The target is a DUF4258 domain-containing protein from Micrococcaceae.

Target sequence: MELKISSHALSRIQQRGISEQQVNEVFTEHRRLMSYESKDAAGRWVYMVEIGERKLMVVTFPAIEDAAPNATITVITAYWH

Starting nanobody, numbered sequentially along the chain: EVQLVESGGGLVQAGGSLRLFCAASGFLPSNYVSAWLRQAPGKRREWVALILPDGSTDYADSVKDRFTISRDNAKNTVSLQMNSLKPEDTAIYFCARKRSGFKQLWGQGTQVTVSS

Computed backbone of the complex, before any changes:
Amino acid sequence: MELKISSHALSRIQQRGISEQQVNEVFTEHRRLMSYESKDAAGRWVYMVEIGERKLMVVTFPAIEDAAPNATITVITAYWH
Amino acid sequence: EVQLVESGGGLVQAGGSLRLFCAASGFLPSNYVSAWLRQAPGKRREWVALILPDGSTDYADSVKDRFTISRDNAKNTVSLQMNSLKPEDTAIYFCARKRSGFKQLWGQGTQVTVSS
């Protein structure tokens, strides 16, 4: 599985002080503390990811657990808790 | 199969307090992350409070200093004390628990309604 982040989305994420490597931690299962599906857009999922002492919210489509092998996961946005 | 059941919801006037409880139907180890989330009508679901296995807690900014999450490992319960309630706190509140390598558990939700 690989992440897809548009240039525009990545620029906004980096302005919030979030690196692409930190966003990639959403793939590390034991760092995913909590998750839920977003009601506003079917198939979008919110992950709370532990990064040191901070918590990073990463919004994806589709859910990581539902993705096929070799699937691309789109990162919609990310922000610090 | 363990299930979570929320209780303690209801109708309360603004400025009032409620305490929510989340019970597990069976044994859960103490190494679960436990959380409360909420969803108001027409709004996206949001997390409210979190307690880690080590007992450390975290809160959404909108509830900080008004809400307190706690866990009783002996009783397998997690609670949410909600003080200084506002109409904006009106929502269905959900308990969730997560352990690495296991699927996340959810309760059915309990309604909290805060009248002005």
């Amino acid at each position: 599985m690989e992440l897809k982040i548009s240039s525009h989305a990545l620029s906004r994420i980096q302005q919030r002080g979030i690196s692409e490597q930190q966003v990639n931690e959403v793939f590390t299962e034991h760092r995913r503390l909590m998750s839920y599906e977003s009601k506003d857009a079917a198939g979008r999922w919110v992950y709370m990811v532990e990064i040191g002492e901070r918590k990073l919210m990463v919004v994806t489509f589709p859910a990581i657990e539902d993705a096929a092998p070799n699937a691309t996961i789109t990162v919609i946005t990310a922000y610090w808790h | 199969e363990v299930q979570l059941v929320e209780s303690g919801g209801g109708l309360v006037q603004a400025g009032g307090s409620l305490r929510l409880f989340c019970a597990a139907s069976g044994f859960l180890p103490s190494n679960y992350v436990s959380a409360w989330l909420r969803q108001a009508p027409g709004k996206r679901r949001e997390w409210v409070a979190l307690i880690l296995p080590d007992g450390s807690t975290d809160y959404a900014d909108s509830v900080k200093d008004r809400f307190t999450i706690s866990r009783d490992n002996a009783k397998n319960t997690v609670s949410l004390q909600m003080n200084s309630l506002k109409p904006e706190d009106t929502a269905i509140y959900f308990c969730a628990r997560k352990r690495s390598g296991f699927k996340q558990l959810w309760g059915q939700g309990t309604q909290v309604t805060v009248s002005s």

Every structure and every effect on binding here is a computed prediction, with no experiment behind it.

The first design pairs F102W with Q104M in the binder's CDR3. Phe102 has no steady contact, while Gln104 rests on target Met34 and hydrogen-bonds to the backbone of target Ser35. Will these replacements let the binder engage more strongly in the model?

Result: No, far less strongly by prediction, and the starting design remains the incumbent, our best so far. The model cannot place the binder with confidence. Losing the glutamine's hydrogen bond is a plausible cause, though this pair cannot separate the two replacements.

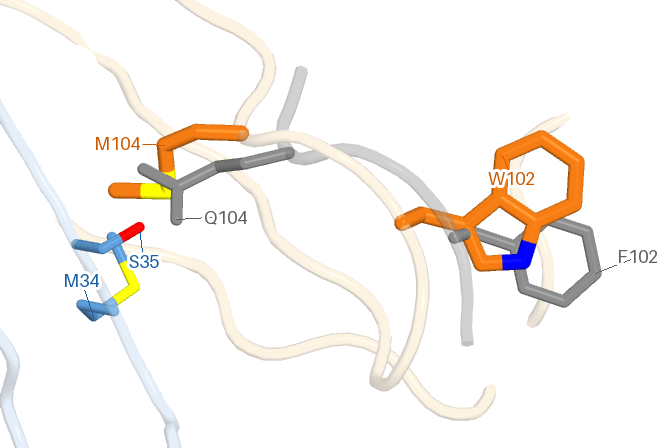
Q104M and F102W with target Met34 and Ser35, showing old side chains in gray, new ones in orange and target residues in blue. Dashes in these pictures mark polar contacts in a single prediction; the discussion ignores those that don't recur across predictions.

Binder Asp54, in CDR2, makes no lasting contact. Ser100, in CDR3, hydrogen-bonds to target Glu29 and leans on His30. Do you think D54S with S100T pushes predicted affinity up or down?

Result: Up, and both replacements join the incumbent. Ser54 still has no steady partner, while Thr100 gives up the hydrogen bond and packs against Glu29 and His30. Its extra methyl group may suit this helical patch, but removing the charge at 54 could also contribute.

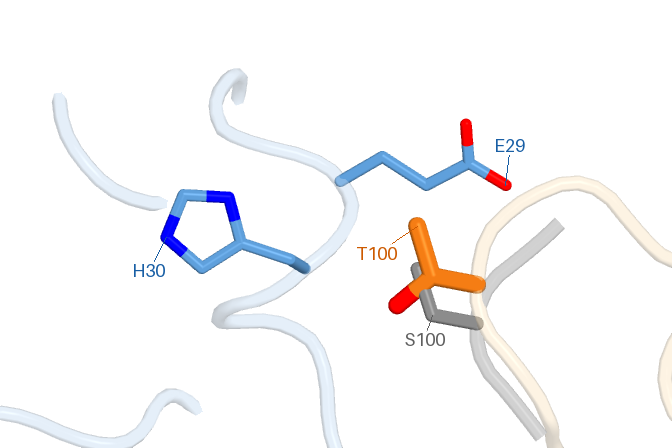
S100T beside target Glu29 and His30.

Next comes Q104M alone. In the incumbent, Gln104 lies against target Met34 and hydrogen-bonds to both the backbone and side chain of Ser35. Does the replacement favour or disfavour predicted binding?

Result: It strongly disfavours predicted binding, leaving no reliable pose. Methionine has a similar reach but lacks the amide, which suggests that the hydrogen bonds to this target strand are what matter.

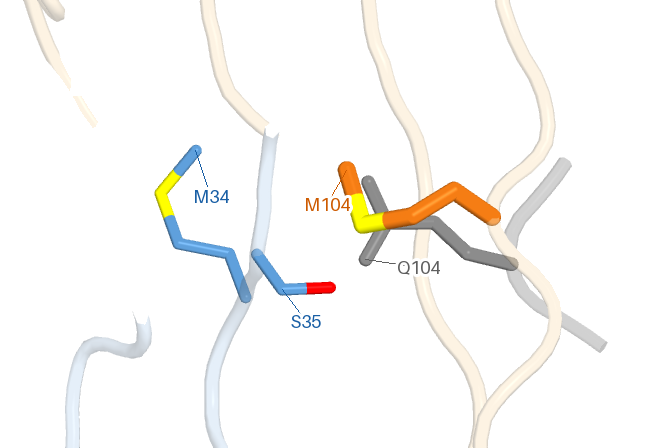
Q104M beside target Met34 and Ser35.

Binder Leu50, in CDR2, sits against target Met48. True or false: L50Y strengthens modelled binding?

Result: False; predicted binding gets much weaker, and the model finds no convincing arrangement. A rigid ring tipped with a hydroxyl is probably too bulky for the space leucine occupies.

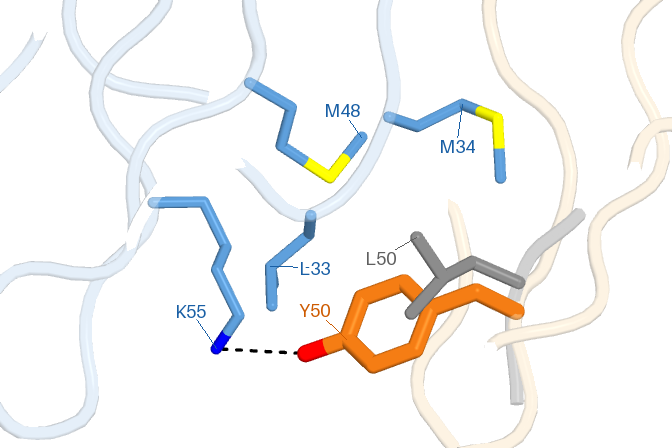
L50Y among target Leu33, Met34, Met48 and Lys55.

F102W and Q104M now go together onto the current incumbent, where Phe102 just grazes target Glu29 and Gln104 holds Met34 and Ser35. Would the pair likely compromise the binder's modelled hold?

Result: Yes, the prediction is a severe loss, with no dependable pose. Q104M does this on its own, and the larger ring at 102 offers no rescue.

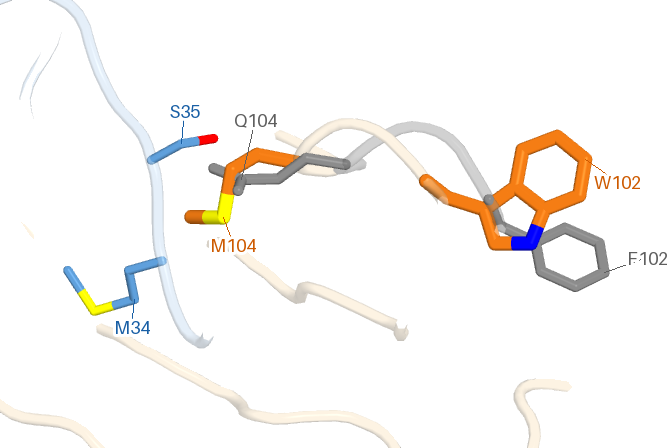
Q104M and F102W with target Met34 and Ser35.

Binder Leu52, in CDR2, nestles against target Leu33. Relative to the incumbent, is the L52F variant predicted to be a tighter or a looser binder?

Result: Much looser in the model, which cannot settle on a complex. Phenylalanine is hydrophobic too, so the likely trouble is shape: a broad, flat ring may not fit where leucine does.

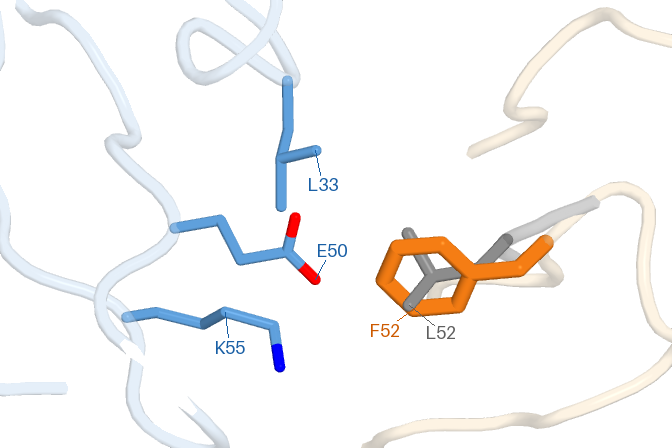
L52F near target Leu33, Glu50 and Lys55.

Q104V puts a short, branched side chain in place of the glutamine that touches target Met34 and bonds to Ser35. Will it let the binder engage more strongly in the model?

Result: No, far less strongly by prediction, and the binder's placement becomes uncertain. Valine shares methionine's lack of an amide, again pointing to the Ser35 hydrogen bonds.

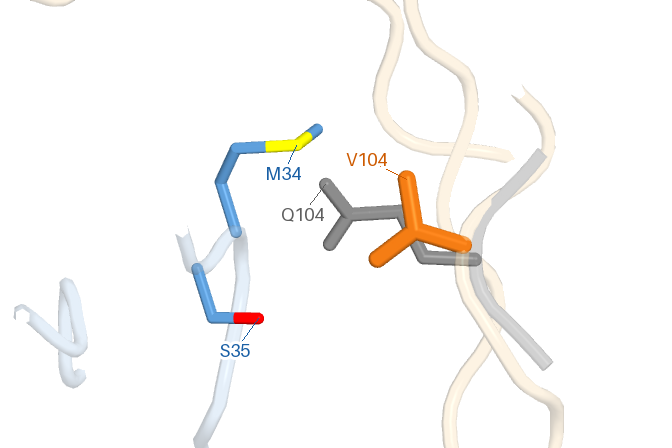
Q104V laid onto the incumbent's pose, with target Met34 and Ser35.

The next design combines L50I and F102W. Binder Leu50 contacts target Met48, and Phe102 only brushes Glu29. What is your guess: does predicted affinity go up or down?

Result: Neither direction, it seems, so the incumbent stays. Ile50 packs against target Leu33 instead of Met48, and Trp102 remains at the fringe of Glu29. Both look tolerated, although opposing effects could be cancelling.

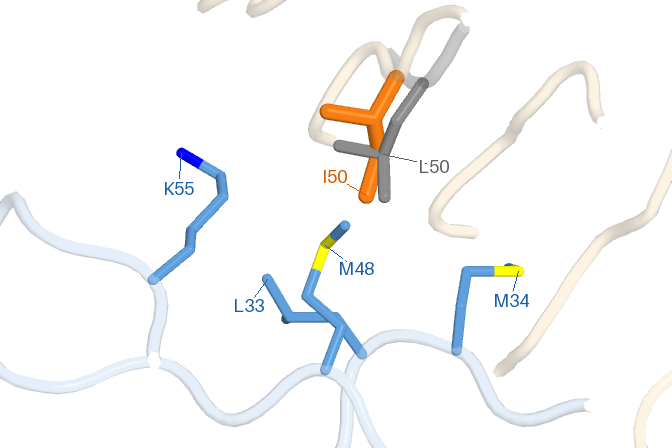
L50I among target Leu33, Met34, Met48 and Lys55.

Binder Asp58, in CDR2, lies against target Lys55, forms a salt bridge with it and hydrogen-bonds to His81. Does D58Y favour or disfavour modelled binding?

Result: It disfavours predicted binding. Tyr58 still touches Lys55, but the salt bridge and the His81 bond disappear, as does the backbone hydrogen bond from binder Tyr59 to His81. Packing alone apparently cannot replace this polar network.

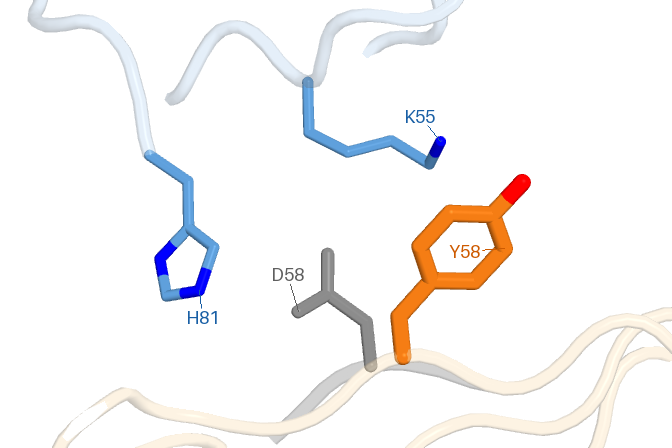
D58Y with target Lys55 and His81.

L50I is now paired with Q104M, changing the binder leucine on target Met48 and the glutamine on Met34 and Ser35. True or false: the pair strengthens predicted binding?

Result: False; predicted binding gets far weaker, with no trustworthy pose. Q104M alone is enough for that outcome, so we learn little about the isoleucine.

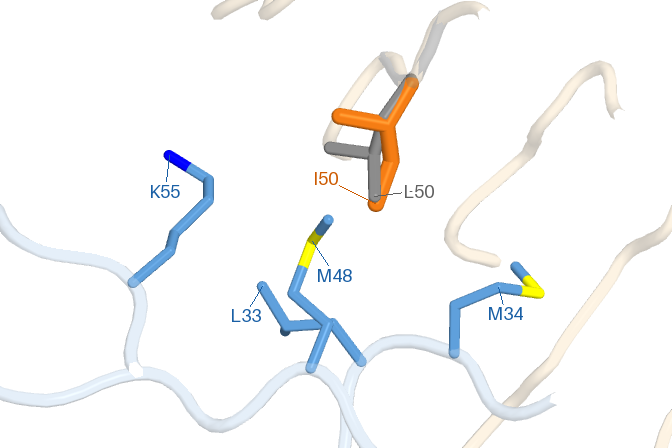
L50I laid onto the incumbent's pose, with target Leu33, Met34, Met48 and Lys55.

Binder Gly101, in CDR3, hydrogen-bonds to target Glu29 through its backbone. Would G101Y likely compromise the modelled hold?

Result: Yes, the hold is predicted to weaken. Tyr101 keeps the backbone bond and adds packing against Glu29, so the contacts do not explain the loss. Perhaps the loop needs glycine's conformational freedom.

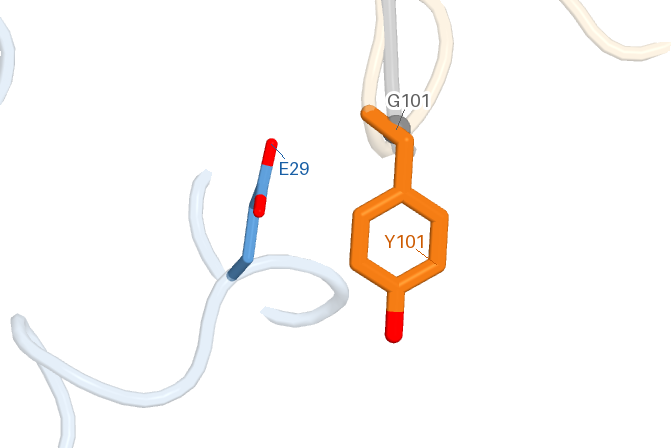
G101Y beside target Glu29.

D58E and Y59V alter neighbours in the binder's CDR2. Asp58 pairs with target Lys55 and bonds to His81, which also meets the backbone of Tyr59. Is this variant predicted to be tighter or looser than the incumbent?

Result: Far looser by prediction, and no clear pose emerges. Glutamate keeps the charge but reaches farther, while valine could shift the adjacent backbone. Either might upset the geometry.

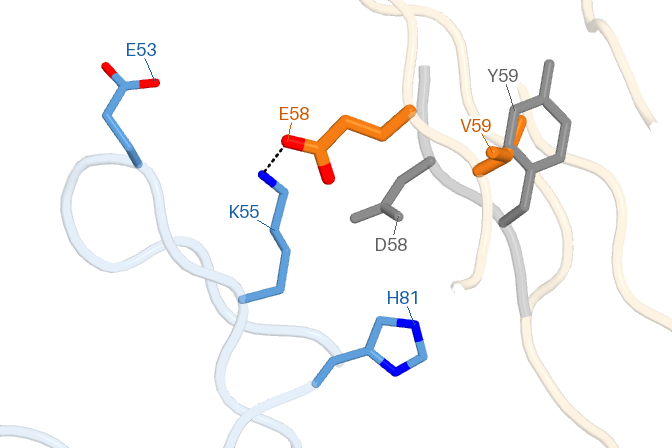
D58E and Y59V near target Glu53, Lys55 and His81.

D58R reverses the charge facing target Lys55 and His81, while A96G removes the CDR3 methyl group resting on target Met34. Will the modelled binder engage more strongly?

Result: No, far less strongly, and the predicted complex loses definition. Arginine would be expected to repel Lys55, and glycine gives up packing, but their separate costs are unknown.

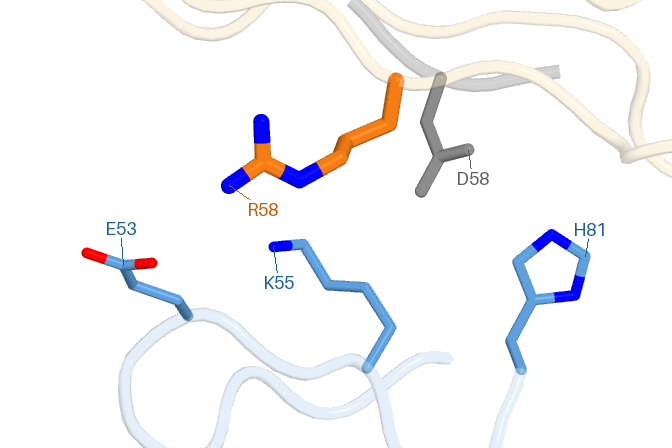
D58R near target Glu53, Lys55 and His81.

Binder Ala96 touches target Met34, and Thr100 sits against Glu29 and His30. Which way would you say A96T with T100V pushes predicted affinity, up or down?

Result: Up, by a large margin, and this design becomes the incumbent. Val100 keeps both contacts, while Thr96 has no steady one. Binder Ala35 slips off Met34 as framework Leu37 meets it, and framework Arg45 gains a backbone-to-backbone hydrogen bond with target Ser38 and packing on Lys39. A nonpolar residue may suit position 100, or Thr96 may help reseat the binder; neither is tested alone.

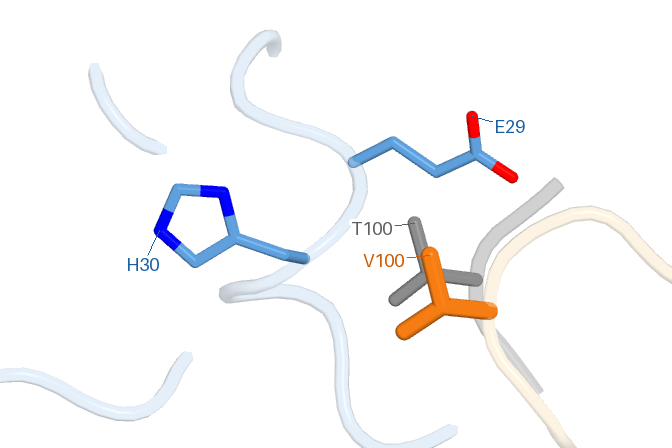
T100V beside target Glu29 and His30.

A35K and G101R each add a positive charge. Binder Ala35, in CDR1, now scarcely reaches target Met34, and Gly101 makes its backbone bond to Glu29. Does the pair favour or disfavour predicted binding?

Result: It heavily disfavours predicted binding, and the model cannot position the binder reliably. Lysine may be too long and charged for the hydrophobic surface around Met34, and replacing Gly101 may again strain the loop.

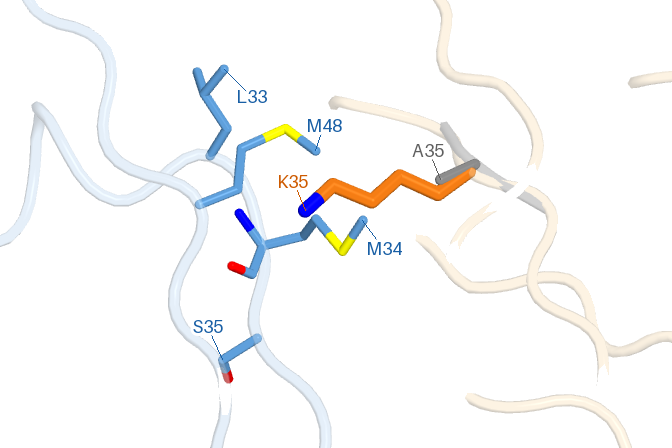
A35K laid onto the incumbent's pose, with target Leu33, Met34, Ser35 and Met48.

D58Y now comes with Y59R, replacing the binder aspartate that holds target Lys55 and His81 and the tyrosine whose backbone bonds to His81. True or false: this strengthens modelled binding?

Result: False; predicted binding gets much weaker. Tyr58 packs against Lys55 and hydrogen-bonds to it, but the salt bridge and both links to His81 go, with Arg59 hardly reaching the histidine. Binder Ala35 regains Met34, yet Arg45 loses its bond to Ser38, Trp47 leaves Met34 and Leu50 leaves Lys55. The disruption appears to spread across the interface.

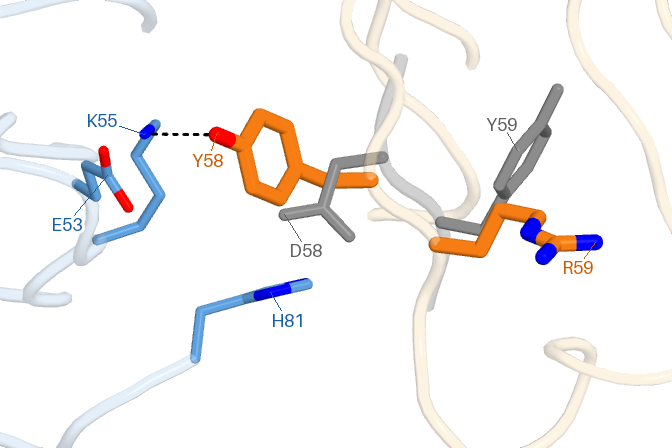
D58Y and Y59R near target Glu53, Lys55 and His81.

Binder Val33, in CDR1, lightly touches target Leu33, and binder Leu52 packs against the same residue. Would V33I with L52H likely compromise the predicted hold?

Result: Yes, badly, according to the model. Both new side chains contact Leu33, and binder Ala35 and Thr96 meet target Met34. However, binder Leu37 and Trp47 lose Met34, and Leu50 loses Lys55. A ring at 52 may again fit poorly, though the larger Ile33 could share the blame.

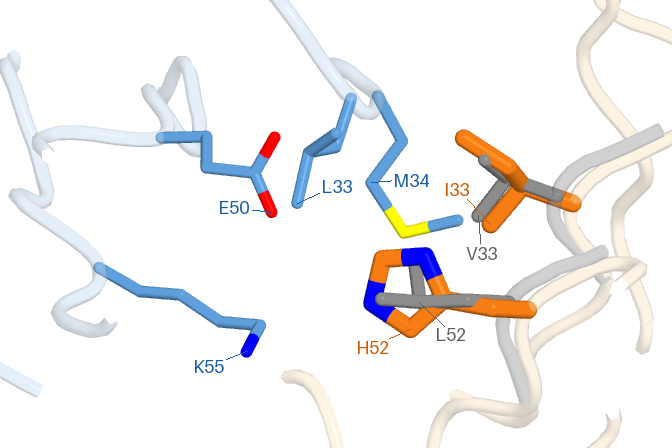
L52H and V33I near target Leu33, Met34, Glu50 and Lys55.

Now L50I is tried by itself, on an incumbent whose Leu50 touches target Met48 and Lys55. Is the variant predicted to be a tighter or a looser binder?

Result: Tighter by prediction, and it takes over as incumbent. Ile50 switches to target Leu33, binder Arg45 adds packing on Ser38, and binder Leu37 loses Met34. Isoleucine's branching may fit better here. The earlier tie involved F102W and a different incumbent, so the benefit may depend on context.

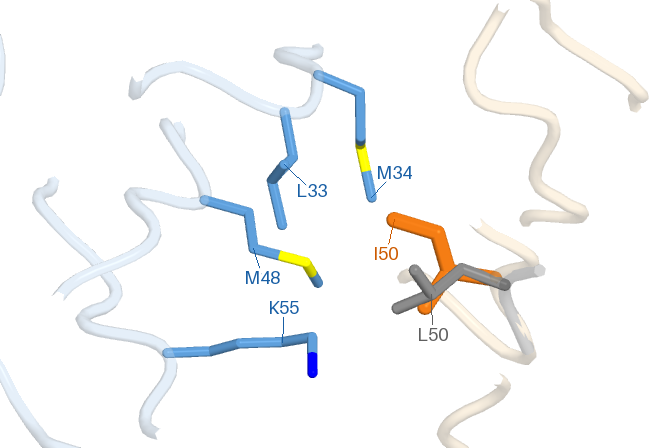
L50I among target Leu33, Met34, Met48 and Lys55.

Q104E turns the binder amide that rests on target Met34 and bonds to Ser35 into a carboxylate of nearly the same shape. Will the modelled binder engage more strongly?

Result: No, far less strongly by prediction, with no secure pose. Glutamate adds a charge and cannot donate a hydrogen bond. Like methionine and valine, it probably fails to reproduce glutamine's pairing with Ser35.

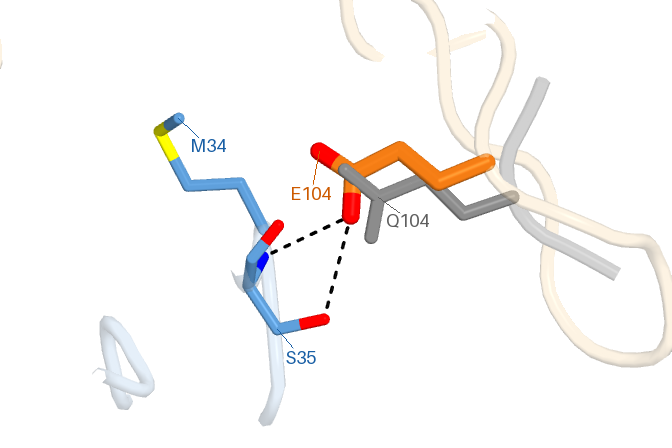
Q104E beside target Met34 and Ser35.

The best design overall carries L50I, D54S, A96T and S100V, the last reached by way of threonine. It is predicted to bind far better than the starting nanobody, with a confidently modelled interface.

Final sequence: EVQLVESGGGLVQAGGSLRLFCAASGFLPSNYVSAWLRQAPGKRREWVAIILPSGSTDYADSVKDRFTISRDNAKNTVSLQMNSLKPEDTAIYFCTRKRVGFKQLWGQGTQVTVSS

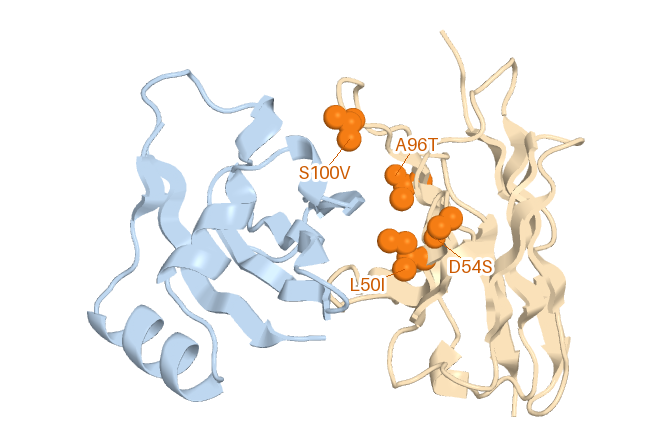
The final complex, with the target in pale blue, the binder in pale orange and side chains that differ from the start as orange spheres.

For this target, the predictions favour two polar anchors on the binder: Gln104, whose amide pairs with target Ser35, and Asp58, which holds target Lys55 and His81 with help from the backbone of Tyr59. Around target Leu33 they favour aliphatic side chains, namely binder Val33, Ile50 and Leu52. At target Glu29 and His30, the preferred design uses a salt bridge from Lys98, packing from Val100 and a backbone bond from Gly101. Thr96 and Ser54 come with predicted gains, but have no steady contacts or individual tests.

The binder's framework also carries the modelled interface, although it is never varied here. Leu37, Arg45, Trp47 and Trp106 gather around target Tyr36, Trp47 also covers Met34, Met48 and His81, and Arg45 bonds to the backbone of Ser38.

The predictions argue against replacing Gln104, Asp58 or Gly101, against rings at 50 and 52, and, more tentatively, against a long charged side chain at binder position 35. Small changes of shape that leave the polar anchors intact fare best in the model.